# Nanobody variants against adrenodoxin-like protein 1

The target is mitochondrial adrenodoxin-like protein 1.

Target sequence: MARAALQRGKVHFITSEGEKIDVKATEGDTMLDLAQRYDIDLECACEGSLACSTCHVICEPDYYDKMEEPSDEENDMLDLAFGLTETSRLGCQIEMSEELDGLTVRIPSATRNLRVDGSKPTHH

Starting nanobody, numbered sequentially rather than by an antibody scheme: QLQLVESGGGLVQAGGSMRLSCAASRNIDGYSMGWHRQAPGKQRELVAKIIGGDTYYADSVKGRFTISRDNTKNTVYLQMNSLKVEDTAVYYCAARSLPLFEYYWGQGTQVTVSS

This is the structural model for those sequences.
């Protein structure tokens, strides 16, 4: 029988409209993985490849301080995001761990991600 | 503006119990409420958090501390049992607006645990 992974963590997403969505996470899940699993509207044009900044989330400060520092590659992509804050990260780069149990992330309000016809962004 | 006032701190012997209270100046619905502490020479650390019906604790206090809230009194409590000298710190009540991550802090209350 498959050994149950220690399912431990809870993550709270605050959507761009302010709705709180609570999800369960296992170690190693990214915030992008969780958003996709729970049908939370978090954009990711590059599917987590660090080739875009569309999966931008804003982290609760106390938990941001517990995270490993972003790589230079992540920081370079973050510089392209609208609405950066001092606790911004790319959701595909935040992996769940025991230390992050109870983490809250906020999805920024939709910003100017206009594409092709000027109405809405391309997303997956 | 939300104001937070802590009370209940003081001196206690190791193994003892103490309850901290945090009175808010207005309705605390829609806030994440928490307790942080700062020992001399150390960074402030999260001790306990309550958000909706969920509670979270630092590993160092799990099983000994309990956070609770009474929304009718706009008050948050920290029940501290089996206190250790290592729990000596200034304890701060914090409220966080969930959409904006804005923090409101109390003035702090000293807890001193003697051996």
């Amino acid at each position: 029988m498959a050994r149950a992974a220690l399912q431990r963590g809870k993550v709270h997403f605050i959507t761009s409209e302010g709705e709180k969505i609570d999800v369960k996470a296992t170690e190693g899940d990214t915030m992008l993985d969780l958003a996709q699993r729970y049908d939370i509207d978090l954009e990711c044009a590059c599917e987590g490849s660090l080739a875009c900044s569309t999966c931008h989330v804003i982290c609760e400060p106390d938990y941001y301080d517990k995270m490993e520092e972003p790589s230079d590659e992540e920081n370079d992509m973050l510089d392209l995001a609208f609405g950066l804050t001092e606790t911004s990260r790319l959701g595909c780069q935040i992996e769940m761990s025991e230390e992050l149990d109870g983490l809250t992330v906020r999805i920024p309000s939709a910003t100017r991600n206009l594409r092709v016809d000027g109405s809405k962004p391309t997303h997956h | 503006q939300l104001q937070l006032v802590e009370s209940g701190g003081g001196l206690v012997q190791a193994g003892g119990s103490m309850r901290l209270s945090c009175a808010a100046s207005r309705n605390i619905d829609g806030y994440s409420m928490g307790w942080h502490r700062q020992a001399p020479g150390k960074q402030r650390e999260l001790v306990a958090k309550i958000i909706g019906g969920d509670t979270y604790y630092a590993d160092s206090v799990k099983g000994r501390f309990t956070i609770s809230r009474d929304n009718t009194k706009n008050t948050v409590y920290l029940q501290m049992n089996s206190l250790k000298v290592e729990d000596t710190a200034v304890y701060y009540c914090a409220a966080r607006s969930l959409p904006l991550f804005e923090y409101y802090w109390g003035q702090g209350t000293q807890v001193t645990v003697s051996s």

All structures and effects on binding described here are computed, not measured.

## Round 1: G53D

Set against the starting design, the G53D variant is predicted to bind more tightly. Neither glycine nor aspartate at this CDR2 position makes a lasting contact with the target. Elsewhere, binder Leu46 gains a contact with target Asp62. Replacing a flexible glycine may steady the loop, but the contacts do not establish a cause. G53D is kept, and this variant becomes the template, the best design so far on which further changes are made.

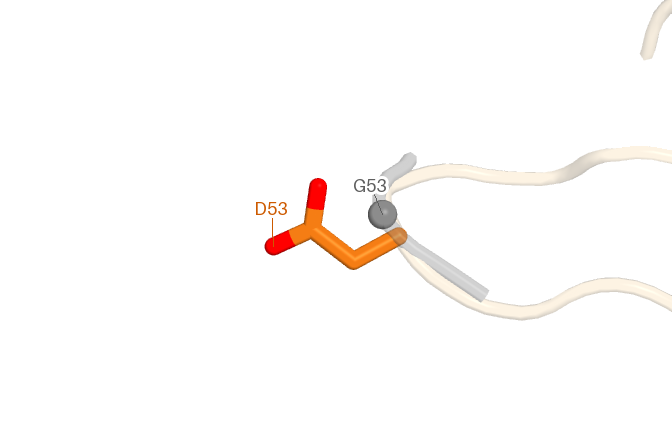
G53D, with the old side chain in gray and the new in orange; target residues, blue in close-ups, are too distant to be drawn here. The close-ups each come from a single predicted structure, whose polar contacts are dashed; the description keeps to bonds found in a majority of the models.

## Round 2: P99R

P99R, in CDR3, sharply impairs predicted binding. Binder Pro99 makes a backbone hydrogen bond to target Arg106, whereas the arginine variant cannot be placed reliably on the target. In this template, the loss of proline's rigidity or the added positive charge may unsettle the loop. The change is dropped.

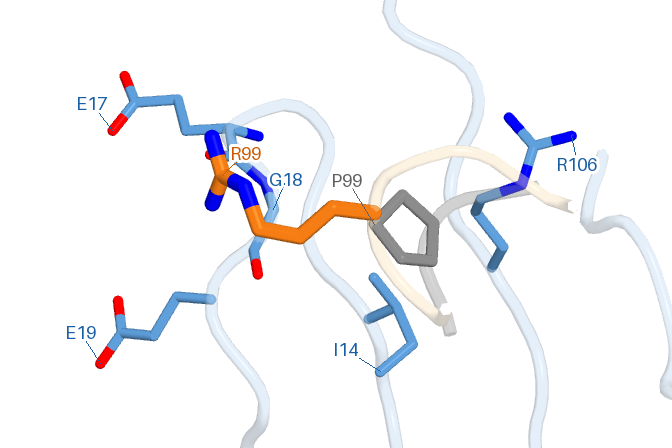
P99R laid onto the template's pose, with target Ile14, Glu17, Gly18, Glu19 and Arg106.

## Round 3: F101M

The modelled affinity of the F101M variant sinks far below that of the template. In the binder's CDR3, Phe101 lies against target Ile58, Cys59, Glu60, Thr104, Val105 and Arg106, a patch formed mostly by strands. With methionine, no dependable complex emerges. A flexible chain probably covers this patch less well than a flat, rigid ring, and phenylalanine stays.

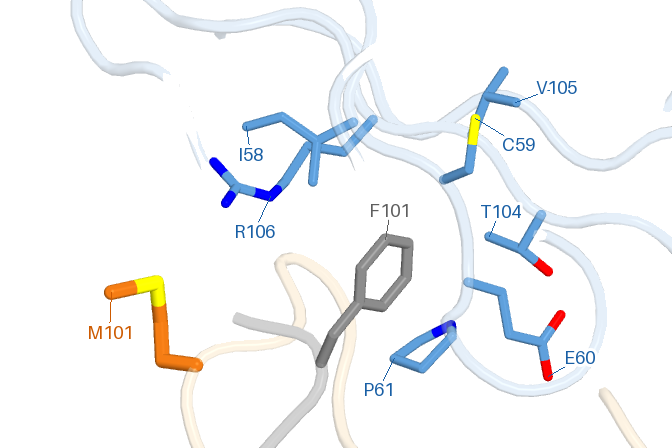
F101M laid onto the template's pose, with target Ile58 to Pro61 and Thr104 to Arg106.

## Round 4: D29N

For D29N, in CDR1, the computed verdict is worse binding. Binder Asp29 has no persistent contact with the target, yet replacing its charged group with a neutral amide leaves the binding position uncertain. The contacts do not explain this, and the template is unchanged.

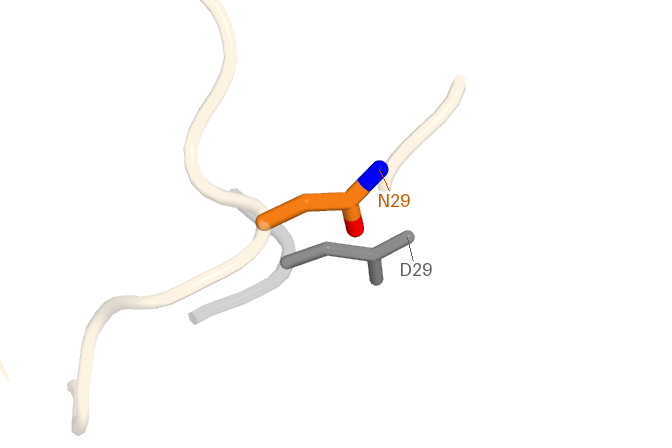
D29N, with no target residue near enough to be drawn.

## Round 5: F101Y

After F101Y, the binder is predicted to hold the target far more loosely than the template does. Tyrosine keeps the ring and adds only a hydroxyl, but the variant finds no convincing placement. The site around target Ile58 and Val105 may lack the room or the hydrogen-bond partner that a hydroxyl needs. The change is discarded.

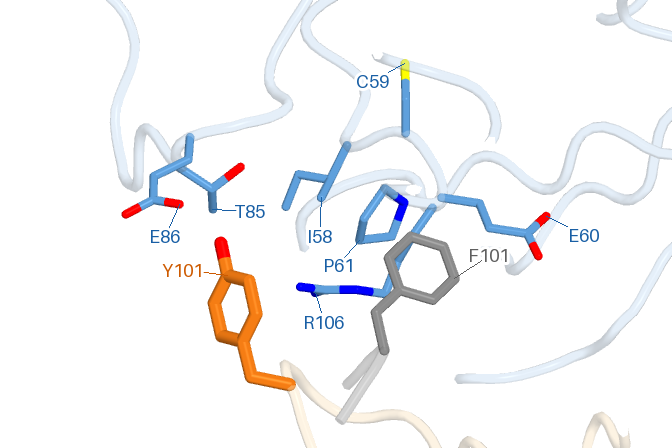
F101Y laid onto the template's pose, with target Ile58 to Pro61, Thr85, Glu86 and Arg106.

## Round 6: F101I

With F101I, binding is expected to decrease greatly relative to the template. Isoleucine is hydrophobic but shorter than phenylalanine and branched near the backbone, and the ring's broad footprint gives way to an ill-defined complex. Shape therefore appears to matter here as well as hydrophobicity. Binder Phe101 is retained.

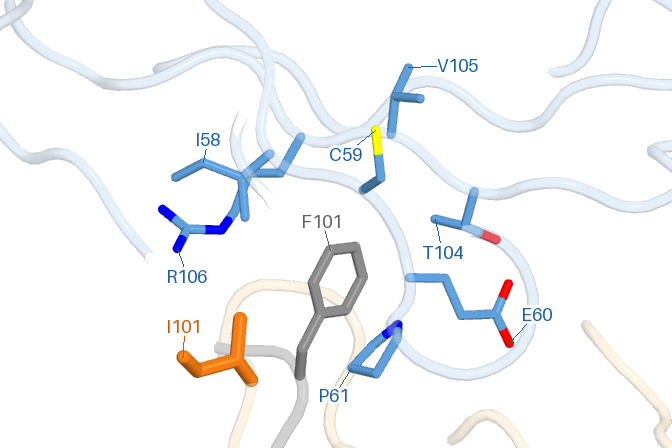
F101I laid onto the template's pose, with target Ile58 to Pro61 and Thr104 to Arg106.

## Round 7: K49A

Compared with the template, the K49A variant is predicted to bind much more weakly. Binder Lys49, in CDR2, forms a salt bridge with target Glu60, rests against that residue and target Tyr63, and hydrogen-bonds to the backbone of target Gly102. Alanine has neither the reach nor the charge for these interactions, which probably explains why the variant has no reliable fit. Lysine stays.

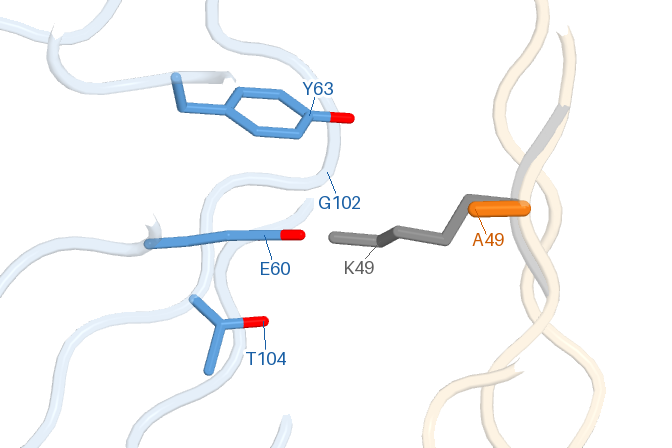
K49A laid onto the template's pose, with target Glu60, Tyr63, Gly102 and Thr104.

## Round 8: R96K/F101N

The paired CDR3 change R96K/F101N severely impairs modelled binding. Binder Arg96 touches target Glu60 and forms a salt bridge with it, and lysine preserves that positive charge. Asparagine, however, puts a small polar group in place of the binder's Phe101 ring. No trustworthy complex results, and the pair is rejected. Earlier rounds make the lost ring a likely cause, although the effect of R96K is not isolated.

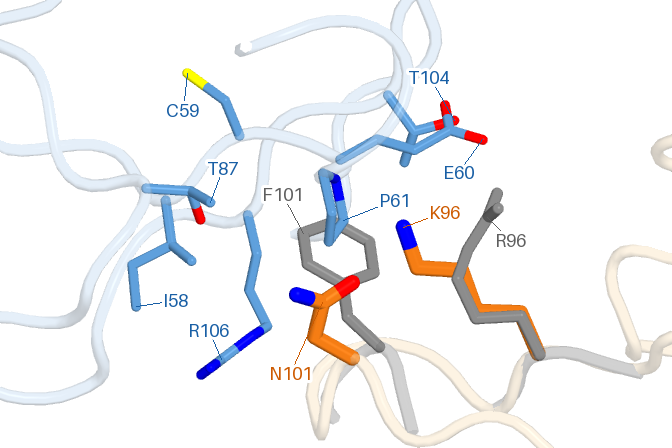
R96K/F101N laid onto the template's pose, with target Ile58 to Pro61, Thr104 and Arg106.

## Round 9: R96T

The predicted affinity of the R96T variant rises far above that of the template. The salt bridge from binder Arg96 to target Glu60 disappears, and threonine makes no consistent contact in its place, so new contacts do not account for the gain. One possibility is that binder Lys49 already satisfies the glutamate, making another long, positive side chain there more costly than useful. R96T joins G53D in the template.

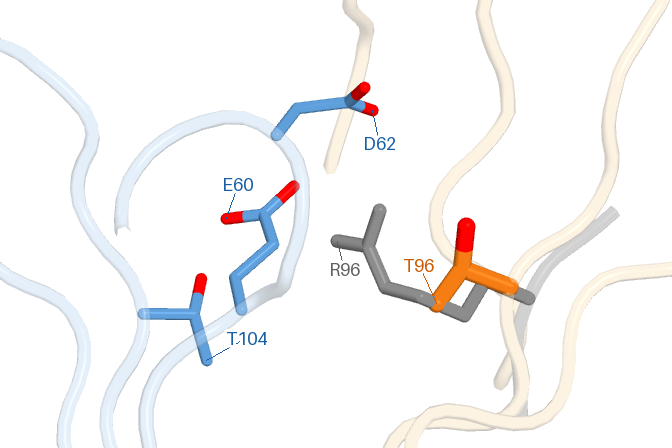
R96T, with target Glu60, Asp62 and Thr104.

## Round 10: L98N

For L98N, in CDR3, the prediction is much worse binding. Asparagine touches target Ile14, as leucine does, but the binder shifts on the target. Binder Pro99 now meets target Glu60 and Thr104, and binder Leu100 meets target Ile58. Meanwhile binder Lys49 loses a hydrogen bond to target Thr104, and binder Ile51 and Asp54 lose contact with target Lys20 and His12, respectively. A polar amide is probably a poor partner for the target's nonpolar Ile14. Leucine is kept.

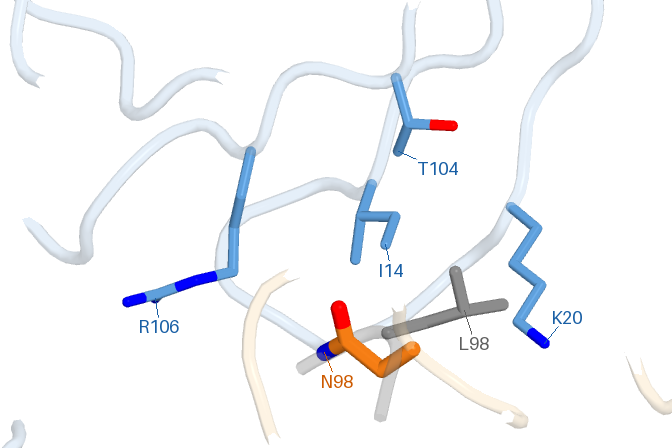
L98N, with target Ile14, Lys20, Thr104 and Arg106.

## Round 11: T96L/P99R

After T96L/P99R, the modelled binder grips the target more tightly than the template does. Binder Leu96 reaches target Glu60, adding a contact that threonine lacks without restoring a charge at this position. Binder Arg99 keeps the backbone hydrogen bond to target Arg106, while binder Phe101 loses a contact with target Pro61.

P99R, harmful alongside binder Arg96 in round 2, is at least tolerated alongside Leu96, so its effect seems to depend on its neighbours. Neither change can be credited alone, and both enter the template.

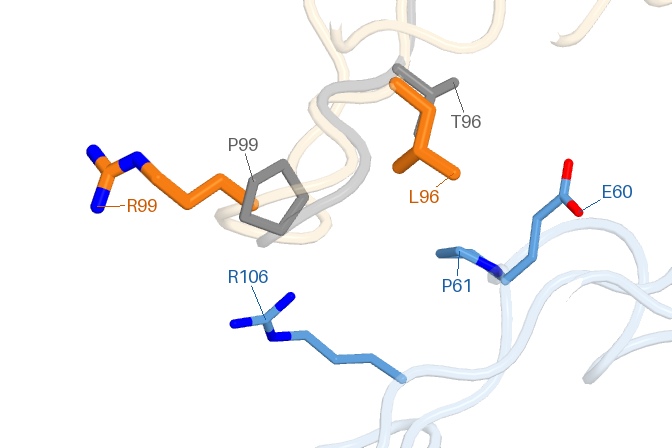
T96L/P99R, with target Glu60, Pro61 and Arg106.

## Round 12: S32N/Y103I

With S32N/Y103I, binding is expected to fall steeply relative to the template. In CDR1, binder Ser32 only grazes target Glu60, whereas asparagine hydrogen-bonds to target Thr104. In CDR3, binder Ile103 keeps tyrosine's contact with target Pro61 but lacks its hydrogen bond to target Asp62. The contacts of binder Lys49 also rearrange, and target Lys20 meets binder Leu98 in place of Ile51. The lost tyrosine may outweigh the gains, though the two changes are not separated. Neither is kept.

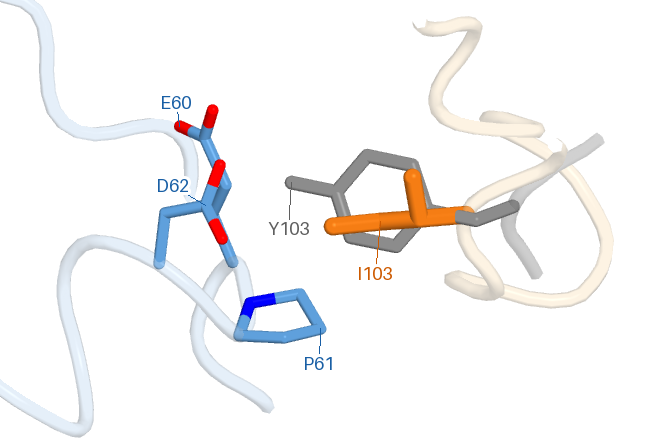
Y103I, with target Glu60, Pro61 and Asp62.

## Round 13: I51K/D54Y

Next to the template, the I51K/D54Y variant is computed to bind far more weakly. In CDR2, binder Ile51 sits against target His12 and Lys20. Binder Asp54 touches target Lys10 and His12 and forms a salt bridge with that lysine, although it also lies near the like-charged target Asp22. The variant has no well-defined binding position. Placing a positive charge near the target's lysines, losing the salt bridge, or both could be responsible. The template stands.

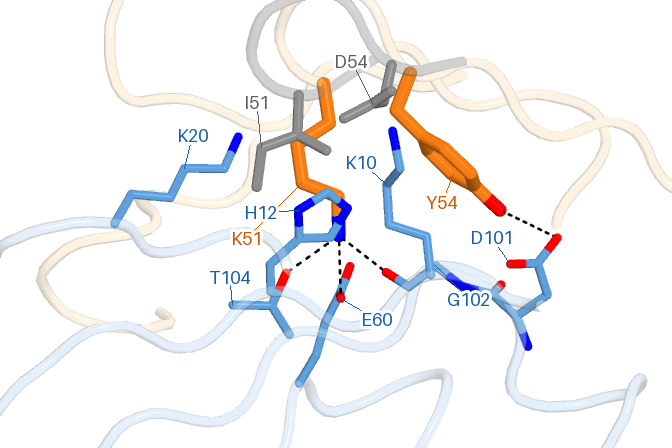
I51K/D54Y, with target residues including Lys10, His12, Lys20 and Asp101.

## Round 14: S32R/R99K

S32R/R99K weakens predicted binding to the target. Binder Arg32 turns a glancing contact with target Glu60 into a salt bridge. Binder Lys99, however, only brushes target Arg106, and the backbone hydrogen bond is gone. Either change could be at fault, but as with binder Arg96, an extra salt bridge to this glutamate does not guarantee a gain. The pair is dropped.

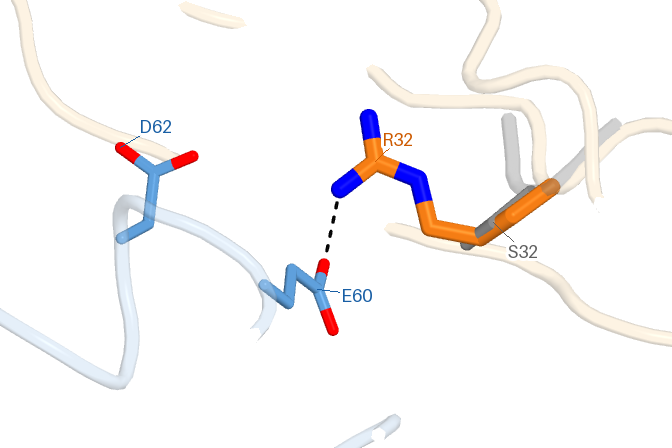
S32R, with target Glu60 and Asp62.

## Round 15: L98Y

The computed affinity of the L98Y variant stays about level with that of the template. Tyrosine keeps leucine's contact with target Ile14, extends to target Lys20 and adds a backbone hydrogen bond to target Arg106, with no clear net benefit. Together with L98N, this suggests that the position needs a sizeable nonpolar surface, whether aliphatic or aromatic. The template retains Leu98.

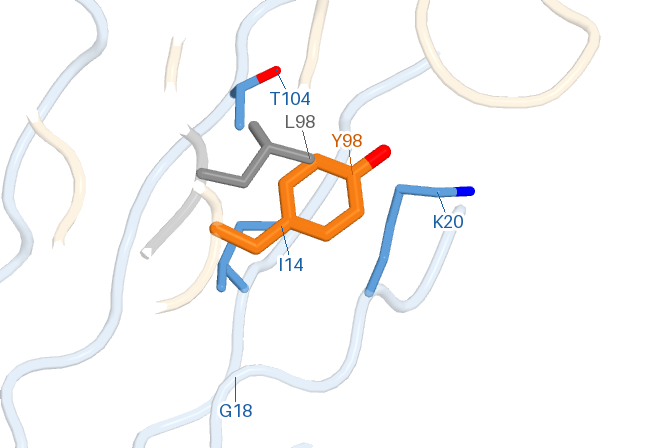
L98Y, with target Ile14, Gly18, Lys20 and Thr104.

## Round 16: Y56L/F101M

For Y56L/F101M, the modelled result is worse binding. Binder Tyr56, in CDR2, hydrogen-bonds to target His12 and lies against that residue and target Asp101 and Gly102. Leucine keeps only the contact with the aspartate. Binder Met101 covers most of the phenylalanine site but misses target Val105. Binder Tyr103 gains interactions with target Glu60 and Asp62, while binder Lys49 loses its close packing with that glutamate. The loss of either aromatic ring may contribute, and neither change is carried forward.

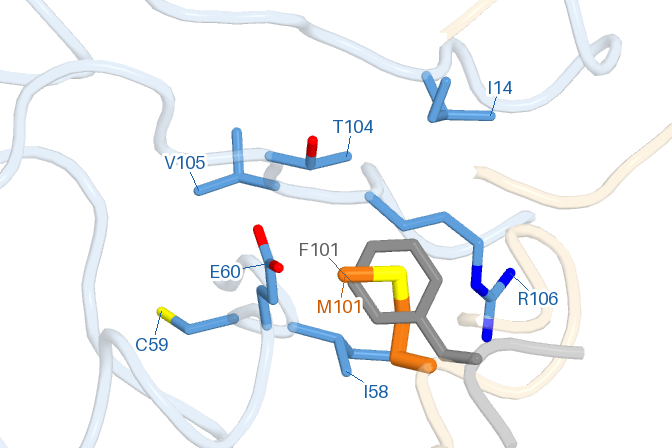
F101M, with target Ile14, Ile58 to Glu60 and Thr104 to Arg106.

## Round 17: I51N/F101H

After I51N/F101H, the binder's predicted hold on the target is much looser than the template's. Both changes put a more polar group where a nonpolar one meets the target: binder position 51 at target His12 and Lys20, and position 101 at the patch around target Ile58 and Val105. The variant cannot be positioned with confidence, plausibly because hydrophobic packing is lost at one or both sites. The pair is rejected.

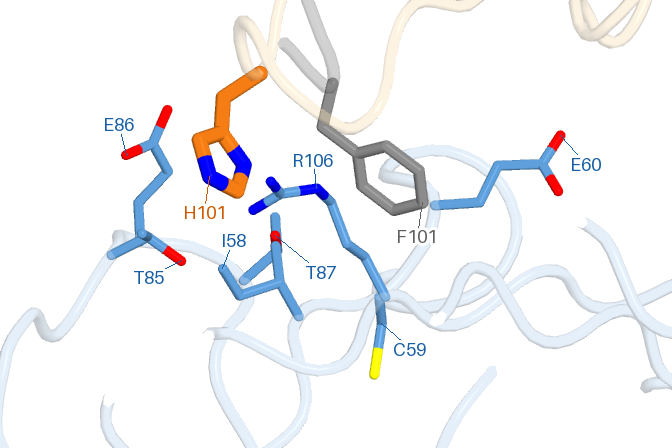
F101H, with target Ile58 to Glu60, Thr85 to Thr87 and Arg106.

## Round 18: Y56A/L96Y

With Y56A/L96Y, binding is expected to drop far below that of the template. Alanine removes the ring that meets target His12, Asp101 and Gly102, along with the hydrogen bond to the histidine. Tyrosine adds bulk where binder Leu96 rests on target Glu60. No credible complex is obtained, and lost contacts cannot be distinguished from possible crowding as the cause. The template is unchanged.

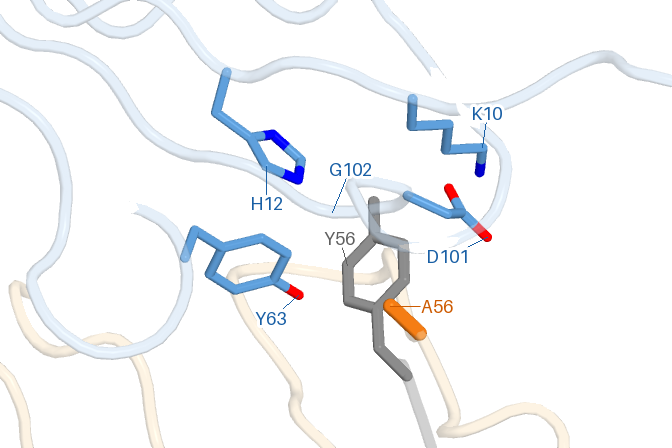
Y56A, with target Lys10, His12, Tyr63, Asp101 and Gly102.

## Final design: G53D/R96L/P99R

The best design is the template from round 11, which differs from the start by G53D/R96L/P99R. Its interface is modelled with confidence, and its predicted binding is far better than that of the starting nanobody.

Final sequence: QLQLVESGGGLVQAGGSMRLSCAASRNIDGYSMGWHRQAPGKQRELVAKIIGDDTYYADSVKGRFTISRDNTKNTVYLQMNSLKVEDTAVYYCAALSLRLFEYYWGQGTQVTVSS

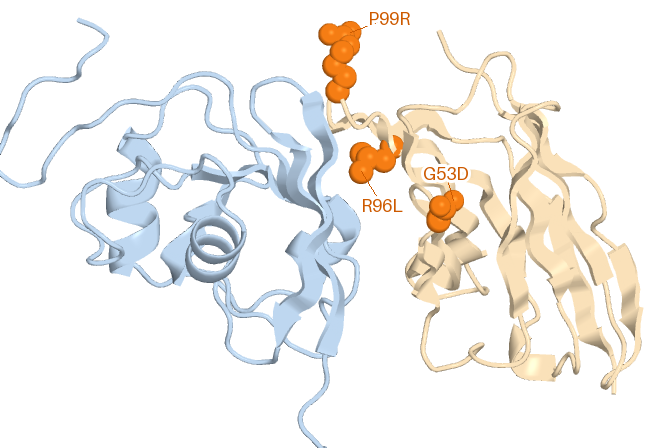
The whole final complex, with the target in pale blue, the binder in pale orange and the G53D/R96L/P99R side chains as orange spheres.

## What the predictions favor

In CDR3, the predictions favor phenylalanine at binder position 101, set against target Ile58 to Glu60 and Thr104 to Arg106. Every variant that replaces it fares worse, even with tyrosine. Binder position 98 accepts leucine or tyrosine against target Ile14, but not asparagine. Position 99 can be proline or, alongside Leu96, arginine, each making a backbone hydrogen bond to target Arg106.

At target Glu60, the favored arrangement is a salt bridge from binder Lys49 and an uncharged, moderately sized residue, threonine or leucine, at binder position 96. Arginine there is best avoided despite the salt bridge it offers.

Around this core, the best design pairs binder Ile51 with target His12 and Lys20, binder Asp54 with target Lys10, binder Tyr56 with target His12, and binder Tyr103 with target Pro61 and Asp62. The case for keeping these side chains rests on paired changes only. The binder's framework residues His36 and Leu46 also meet target Asp62 but are untested. Away from the contact surface, the predictions prefer aspartate to asparagine at binder position 29 and to glycine at position 53, so a residue without target contacts should not be assumed free to change.